# A nanobody against a protein adenylyltransferase

The nanobody covers a largely acidic surface of its target, a protein adenylyltransferase, where the N-terminal helix, the end of a second helix and neighbouring loops come together. All structures and outcomes here are computed predictions, untested by experiment.

Target: MKRLEEIQEILRQKKPILREKFKVKEIGIFGSFVRGEEKDTSDLDILVELERPVGLIKFVGLQNYLSDELGEKVDLVTKSALKPRIKKNILSEVVYI

Starting binder: QVQLVESGGGLVQAGGSLRLSCAASGFTSSGYFRRWYRQAPGKEREWVAAINMKGGNTYYADSVKGRFTISRDNAKNTVYLQMNSLKPEDTAVYYCNVYLQDNSGGGYNYWGQGTQVTVSA

Structure prediction before any mutation:
């Protein structure tokens, strides 16, 4: 199922709000949606880089905003939270907006 | 319970137009995103357009921008796809989709039966 283009188009349109309201420097898609392996129950894996570290409330707020705007459950990950062992693999597949 | 029923498909010459409809029922307070997908023989199902019923924002695949328009009628819980300037490569079965979340934090994609669109050269 080719859903990646939908996610890219929605995020492209929301990029100004993400930058201005949520201080997002960079945003990308990774995981099963990029590899074309997504199932009807798959979560959408989103990688973000923020201008500044944020607390839990603001992080959950961004995750909820993305879930609402994408119409899907989003699994949000910050770049700084990536474990070194998996970071290379994720960064090699991520599709930035 | 959840039902999505597509209609309006048919045979049309290249350059022609068709309007698809998707009537939805069986859900009330979620599933504001409605989507059209299509699947040509031997290909993967691919996204065409989406609309957020709550705010009316619309989104289109590059292959259909400027030719297709998605719209809504919230009172009828229905979405439409106006397809103009049709090309043979638009030939496919067109599916309506909604994603509904459950109480456990997960969700499921629901699909209609599809409606055939055939564009002759």
């Amino acid at each position: 199922m080719k859903r990646l283009e939908e996610i890219q188009e929605i995020l492209r349109q929301k990029k100004p709000i993400l930058r201005e309201k949520f201080k997002v420097k960079e945003i990308g898609i990774f995981g099963s949606f990029v590899r074309g392996e997504e199932k009807d129950t798959s979560d959408l894996d989103i990688l973000v880089e923020l201008e500044r570290p944020v607390g839990l409330i603001k992080f959950v707020g961004l995750q909820n905003y993305l879930s609402d705007e994408l119409g899907e459950k989003v699994d949000l990950v910050t770049k700084s939270a990536l474990k070194p062992r998996i970071k290379k693999n994720i960064l090699s597949e991520v599709v930035y907006i | 319970q959840v039902q999505l029923v597509e209609s309006g498909g048919g045979l049309v010459q290249a350059g022609g137009s068709l309007r698809l409809s998707c009537a939805a029922s069986g859900f009330t307070s979620s599933g504001y995103f409605r989507r059209w997908y299509r699947q040509a023989p031997g290909k993967e199902r691919e996204w065409v357009a989406a609309i957020n019923m709550k705010g009316g924002n619309t989104y289109y695949a590059d292959s259909v921008k400027g030719r297709f328009t998605i719209s809504r009628d919230n009172a009828k819980n229905t979405v439409y796809l106006q397809m103009n300037s049709l090309k043979p490569e638009d030939t496919a079965v067109y599916y309506c989709n909604v994603y509904l979340q459950d109480n456990s934090g997960g969700g499921y994609n629901y699909w209609g039966q599809g409606t055939q669109v055939t564009v002759s050269a």

Numbering is sequential along each chain and follows no antibody scheme. Initially, the binder's Trp47 and Tyr59 lie along the target's first helix, where Glu6 and Glu9 form salt bridges with binder Arg35 and Lys65, respectively. CDR3 reaches the target loops around Asp40 and Glu72. Each step modifies the incumbent, the best design so far.

## CDR1 and the two helices

The model says F33Y/R35Q greatly weakens the interface. In CDR1, Phe33 rested against target Ile10 and Glu69 to Gly71, while Arg35 paired with Glu6. The variant adds a hydroxyl, removes a charge and cannot be placed reliably; either substitution could be responsible.

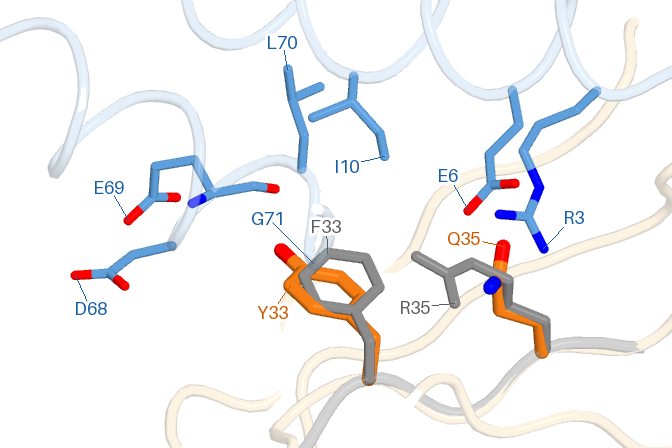
F33Y/R35Q overlaid on the earlier pose, with old side chains gray, new ones orange and target residues, including Glu6 and Ile10, blue. Throughout, dashed lines are the polar contacts of just the one model drawn; the text goes by what most predictions agree on, which may be fewer bonds.

## CDR3 and the acidic loops

If the binder takes on A50R/Y99W, its engagement is predicted to be severely impaired. Ala50 in CDR2 grazed target Glu6, and Tyr99 in CDR3 leaned on Glu72. Both replacements are bulkier, so crowding may be why no dependable pose emerges.

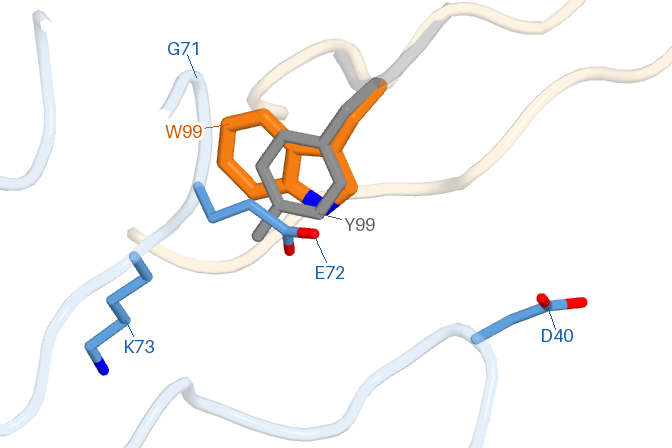
Y99W overlaid on the earlier pose, near target Asp40 and Glu72.

The modelled interaction of R35S/Y99H loses much of the incumbent's strength. Serine cannot reproduce the salt bridge to target Glu6, and histidine offers Glu72 a smaller ring, but the placement is too uncertain to read new contacts.

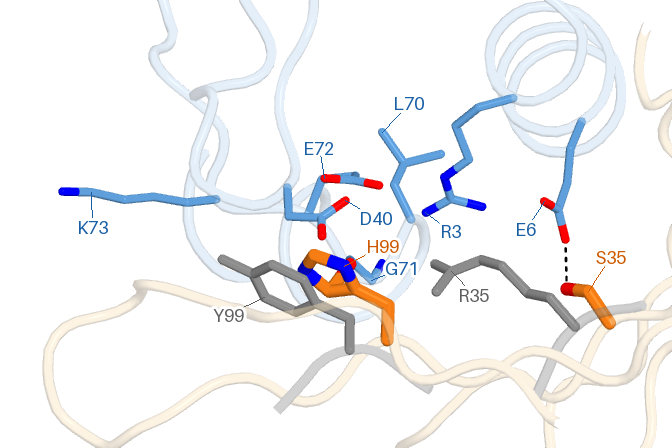
R35S/Y99H with target Arg3, Glu6 and Glu72.

Y99R, the model says, strengthens the interface. Where tyrosine simply lay against target Glu72, arginine forms a salt bridge with it and hydrogen-bonds to the Asp40 backbone. A cation between these acidic loops apparently outweighs both the nearby target Arg3 and the loss of binder Arg35's hydrogen bonds to the target backbone. This becomes the incumbent.

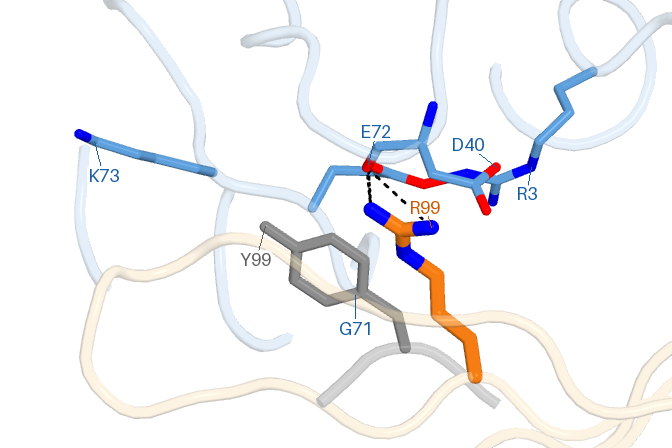
Y99R with target Arg3, Asp40 and Glu72.

## Along the first helix

With Y59F, predicted engagement is sharply impaired. Tyr59 in CDR2 lay across target Glu9, Ile10 and Gln13, and removing just its hydroxyl leaves no trustworthy pose. The contacts show no hydrogen bond that would explain this.

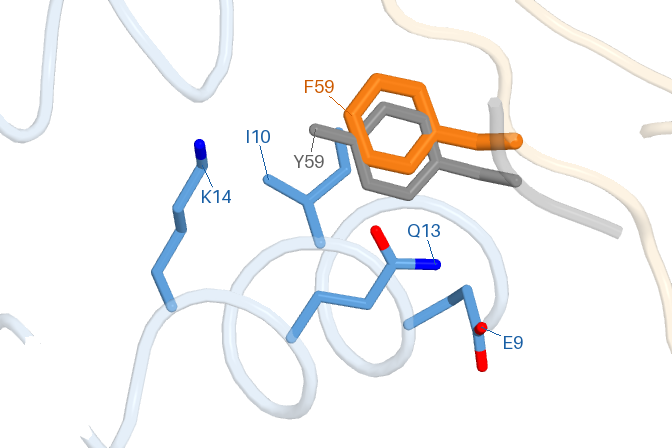
Y59F with target Glu9, Ile10 and Gln13.

The Y59N variant also loses a great deal of computed strength. Its placement is unresolved; asparagine is polar, but probably too short to cover the helix as tyrosine did.

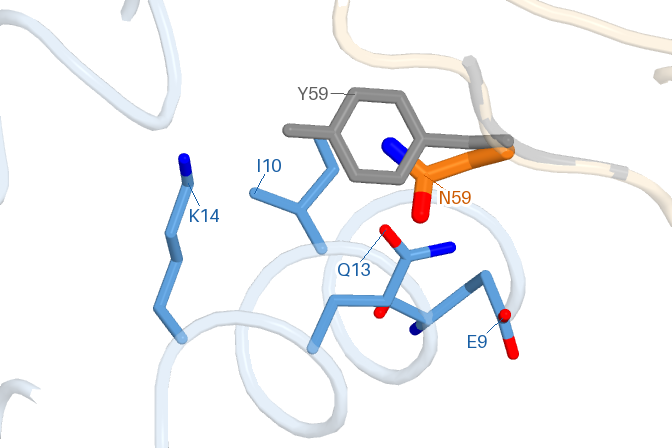
Y59N overlaid on the earlier pose, beside target Ile10 and Gln13.

According to the model, R35F weakens the interface drastically, leaving no convincing pose. Phenylalanine retains bulk but cannot form the salt bridge to target Glu6, which suggests that charge matters here.

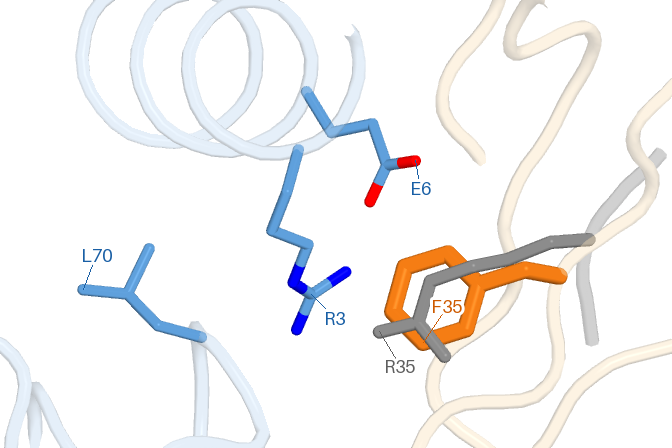
R35F with target Arg3, Glu6 and Leu70.

## Between Asp40 and Glu72

If the binder takes on K54R/R99Y, its engagement is expected to suffer badly. Lys54 in CDR2 had no persistent target contact, while restoring Tyr99 removes the bridge to target Glu72. That only partly explains why the variant cannot be placed, since the starting binder docked with tyrosine there.

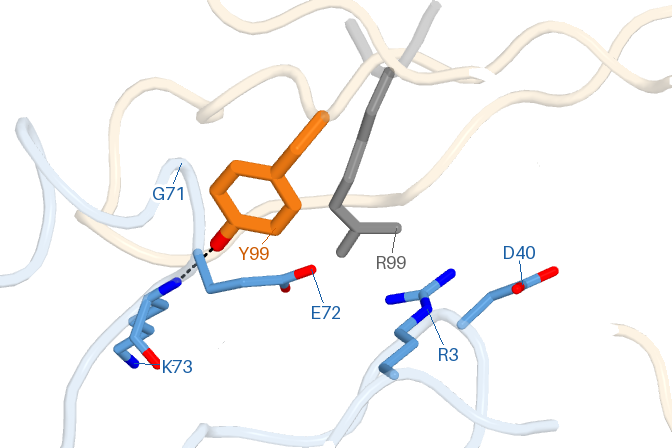
R99Y with target Asp40 and Glu72.

The predicted interaction of R35N/R99H falls far below the incumbent's. The arginines that paired with target Glu6 and Glu72 both give way to shorter, largely neutral residues, plausibly explaining why the model settles on no pose.

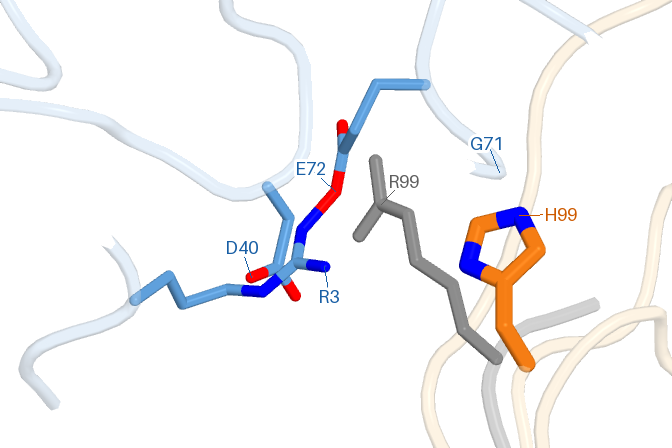
R99H overlaid on the earlier pose, near target Asp40 and Glu72.

## CDR2 beside Gln13

The model says T58I weakens the interface. This CDR2 position hydrogen-bonds to target Gln13 through its backbone, and isoleucine keeps that bond. Binder Lys65 even moves away from the like-charged target Arg12, so the contacts leave the decline unexplained.

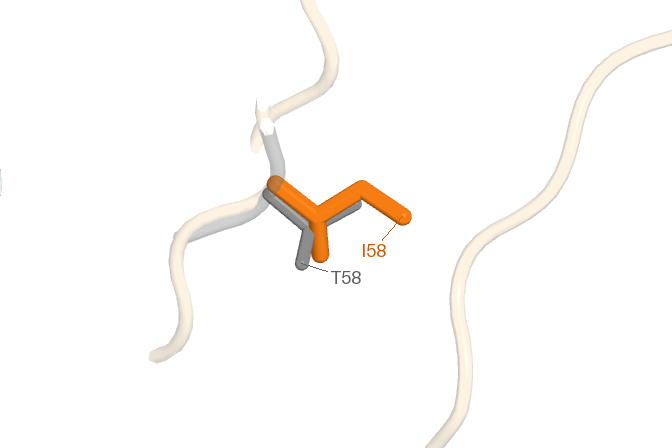
T58I, with no target residue close enough to be drawn.

With Y59W, engagement is predicted to be heavily impaired, and no reliable pose remains. The larger indole may fit poorly against target Glu9, Ile10 and Gln13. Taken with phenylalanine and asparagine, it suggests that both tyrosine's shape and its hydroxyl matter.

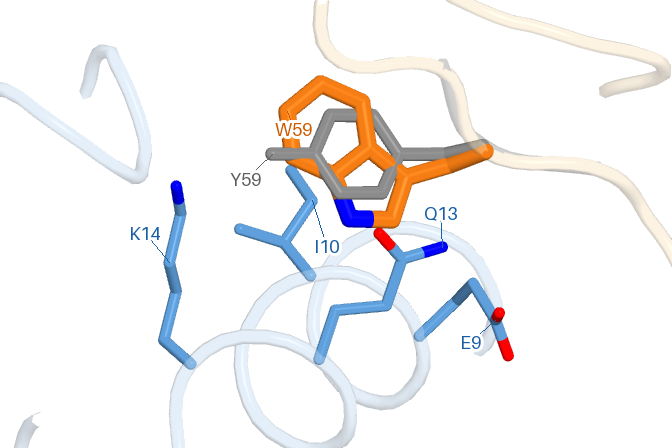
Y59W overlaid on the earlier pose, beside target Glu9, Ile10 and Gln13.

## Where the helices meet the loops

The F33W/N109D variant loses modelled strength against the incumbent. Trp33 keeps phenylalanine's contacts with target Ile10, Glu69 and Gly71. In CDR3, Asp109 replaces a hydrogen bond to target Asp40 with a like-charge encounter, and binder Thr58 also loses its bond to Gln13. Repulsion is a reasonable suspect, though this step does not isolate it.

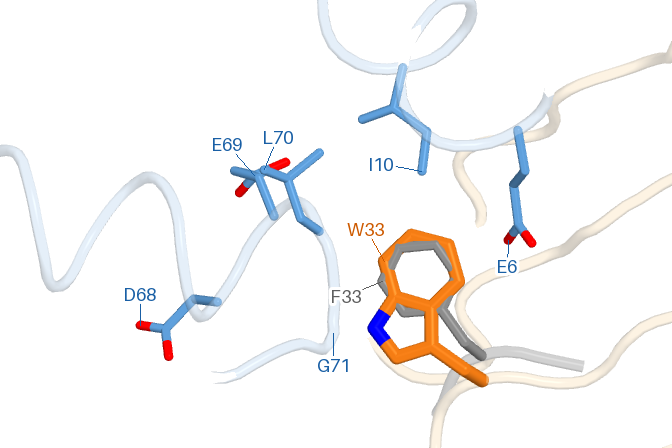
F33W with target Ile10, Glu69 and Gly71.

A50S/Q101F, the model says, greatly strengthens the interface. Ala50 only brushed target Glu6, whereas serine sits against it and donates a hydrogen bond. In CDR3, Gln101 hardly reached target Gly71 and Glu72, whereas phenylalanine lies against Glu72 and Lys73, perhaps along their aliphatic stems. Either or both could supply the gain, and both are carried forward.

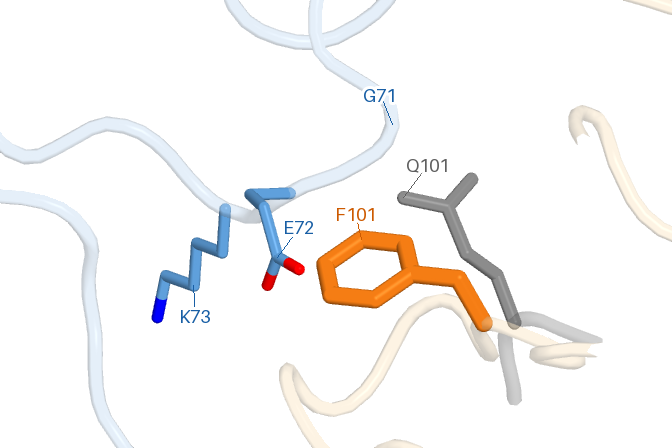
Q101F with target Gly71, Glu72 and Lys73.

If the binder takes on N97G/R99T, predicted engagement drops steeply. In CDR3, glycine gives up Asn97's glancing contact with target Met1. Thr99 merely skims Gly71, losing arginine's bonds to Glu72 and the Asp40 backbone, and binder Asn109 lets go of Asp40 too. The loop contacts look like the costlier loss.

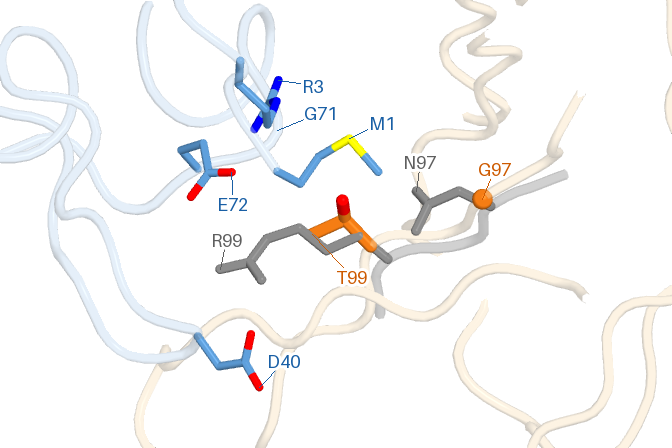
N97G/R99T with target Met1, Asp40 and Glu72.

The computed interaction of R99W is much weaker than the incumbent's. Tryptophan rests on target Gly71 and Glu72 without the salt bridge or backbone hydrogen bond, and binder Phe101 loses contact with Glu72. Bulk seems a poor replacement for charge.

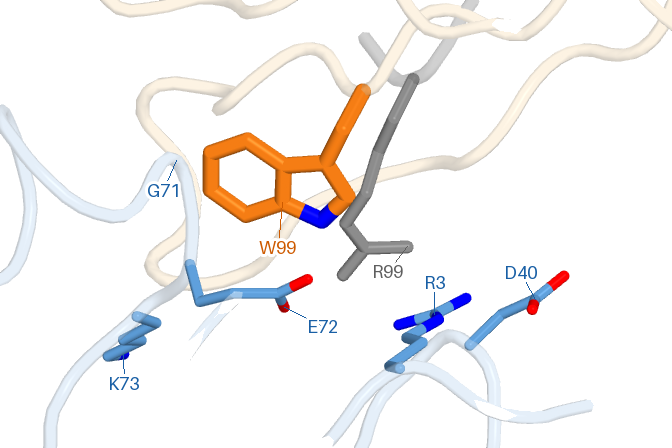
R99W with target Asp40, Gly71 and Glu72.

## Across the helices and acidic loops

The model finds that Y59F/R99T weakens the interface severely. The variant lacks both the hydroxyl beside the target's first helix and the charge facing Glu72, and it cannot be docked with confidence, as with Y59F alone.

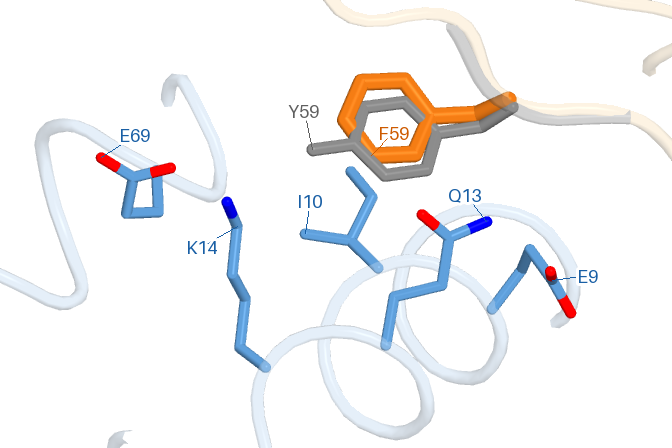
Y59F overlaid on the earlier pose, beside target Glu9, Ile10 and Gln13.

With Y59Q/R99H, engagement is expected to be greatly impaired. No pose is dependable, but glutamine has no ring to lay over target Ile10, and histidine probably cannot span Asp40 and Glu72 as arginine did.

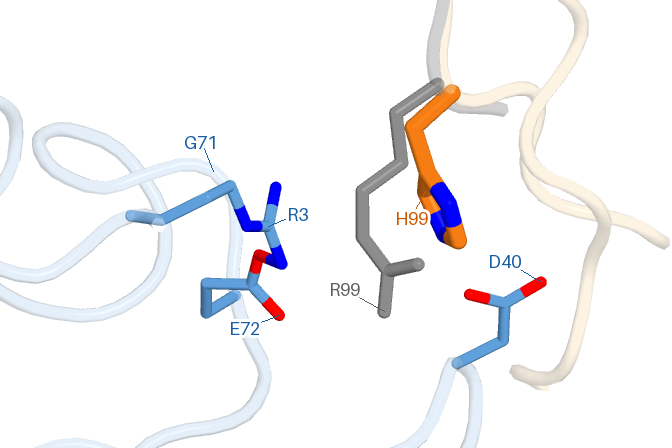
R99H overlaid on the earlier pose, near target Asp40 and Glu72.

The predicted interaction of F33L/N57Q gains strength over the incumbent. Phe33 pressed against target Ile10 and Glu69 to Gly71, while leucine makes only light contact in that area. In CDR2, Asn57 grazed target Lys14 and Glu69, and glutamine grazes Lys14 alone. Binder Phe101 also loses contact with Lys73, so the contacts do not account for the gain. Both substitutions are kept.

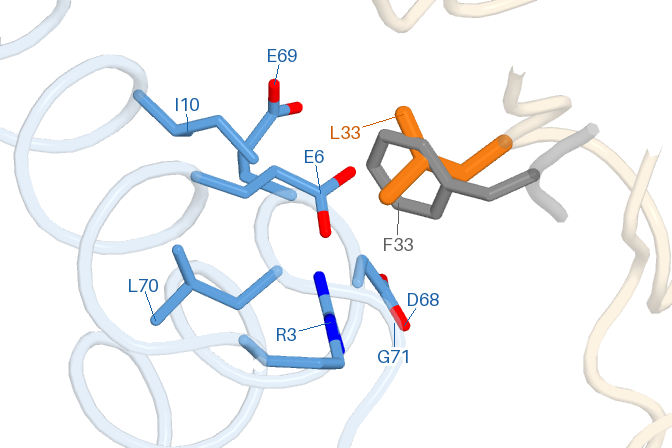
F33L with target Ile10, Glu69 and Leu70.

## What this surface asks of a binder

The best design is F33L/A50S/N57Q/Y99R/Q101F, whose interface is confidently modelled and predicted to be far better than the starting one.

Final binder: QVQLVESGGGLVQAGGSLRLSCAASGFTSSGYLRRWYRQAPGKEREWVASINMKGGQTYYADSVKGRFTISRDNAKNTVYLQMNSLKPEDTAVYYCNVRLFDNSGGGYNYWGQGTQVTVSA

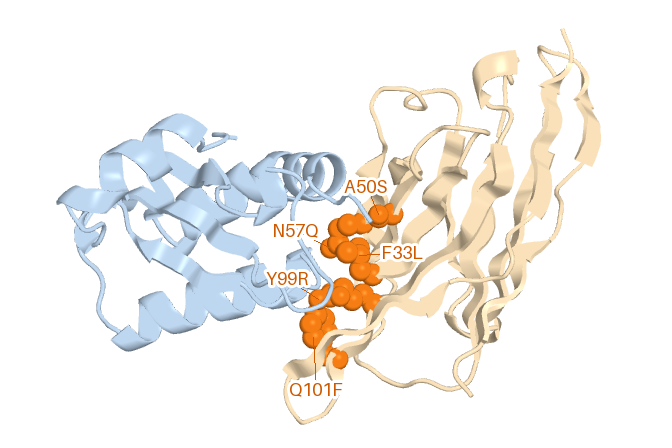
The final complex, target pale blue and binder pale orange, with side chains that differ from the start as orange spheres.

The predictions favor long, positive side chains facing the target's acids: Arg35 at Glu6, and Arg99 between Glu72 and the Asp40 backbone. Along the first helix they favor tyrosine at binder position 59 over every alternative tried. Framework Trp47 and Lys65 also contact this helix, though neither was varied.

Around that core, they favor a small hydrogen-bond donor at binder position 50 together with an aromatic ring at 101, and leucine at 33 together with glutamine at 57, each supported only as a pair. They argue against replacing either arginine with a neutral or aromatic residue, against isoleucine at 58 and, more tentatively, against an acid at 109 facing target Asp40.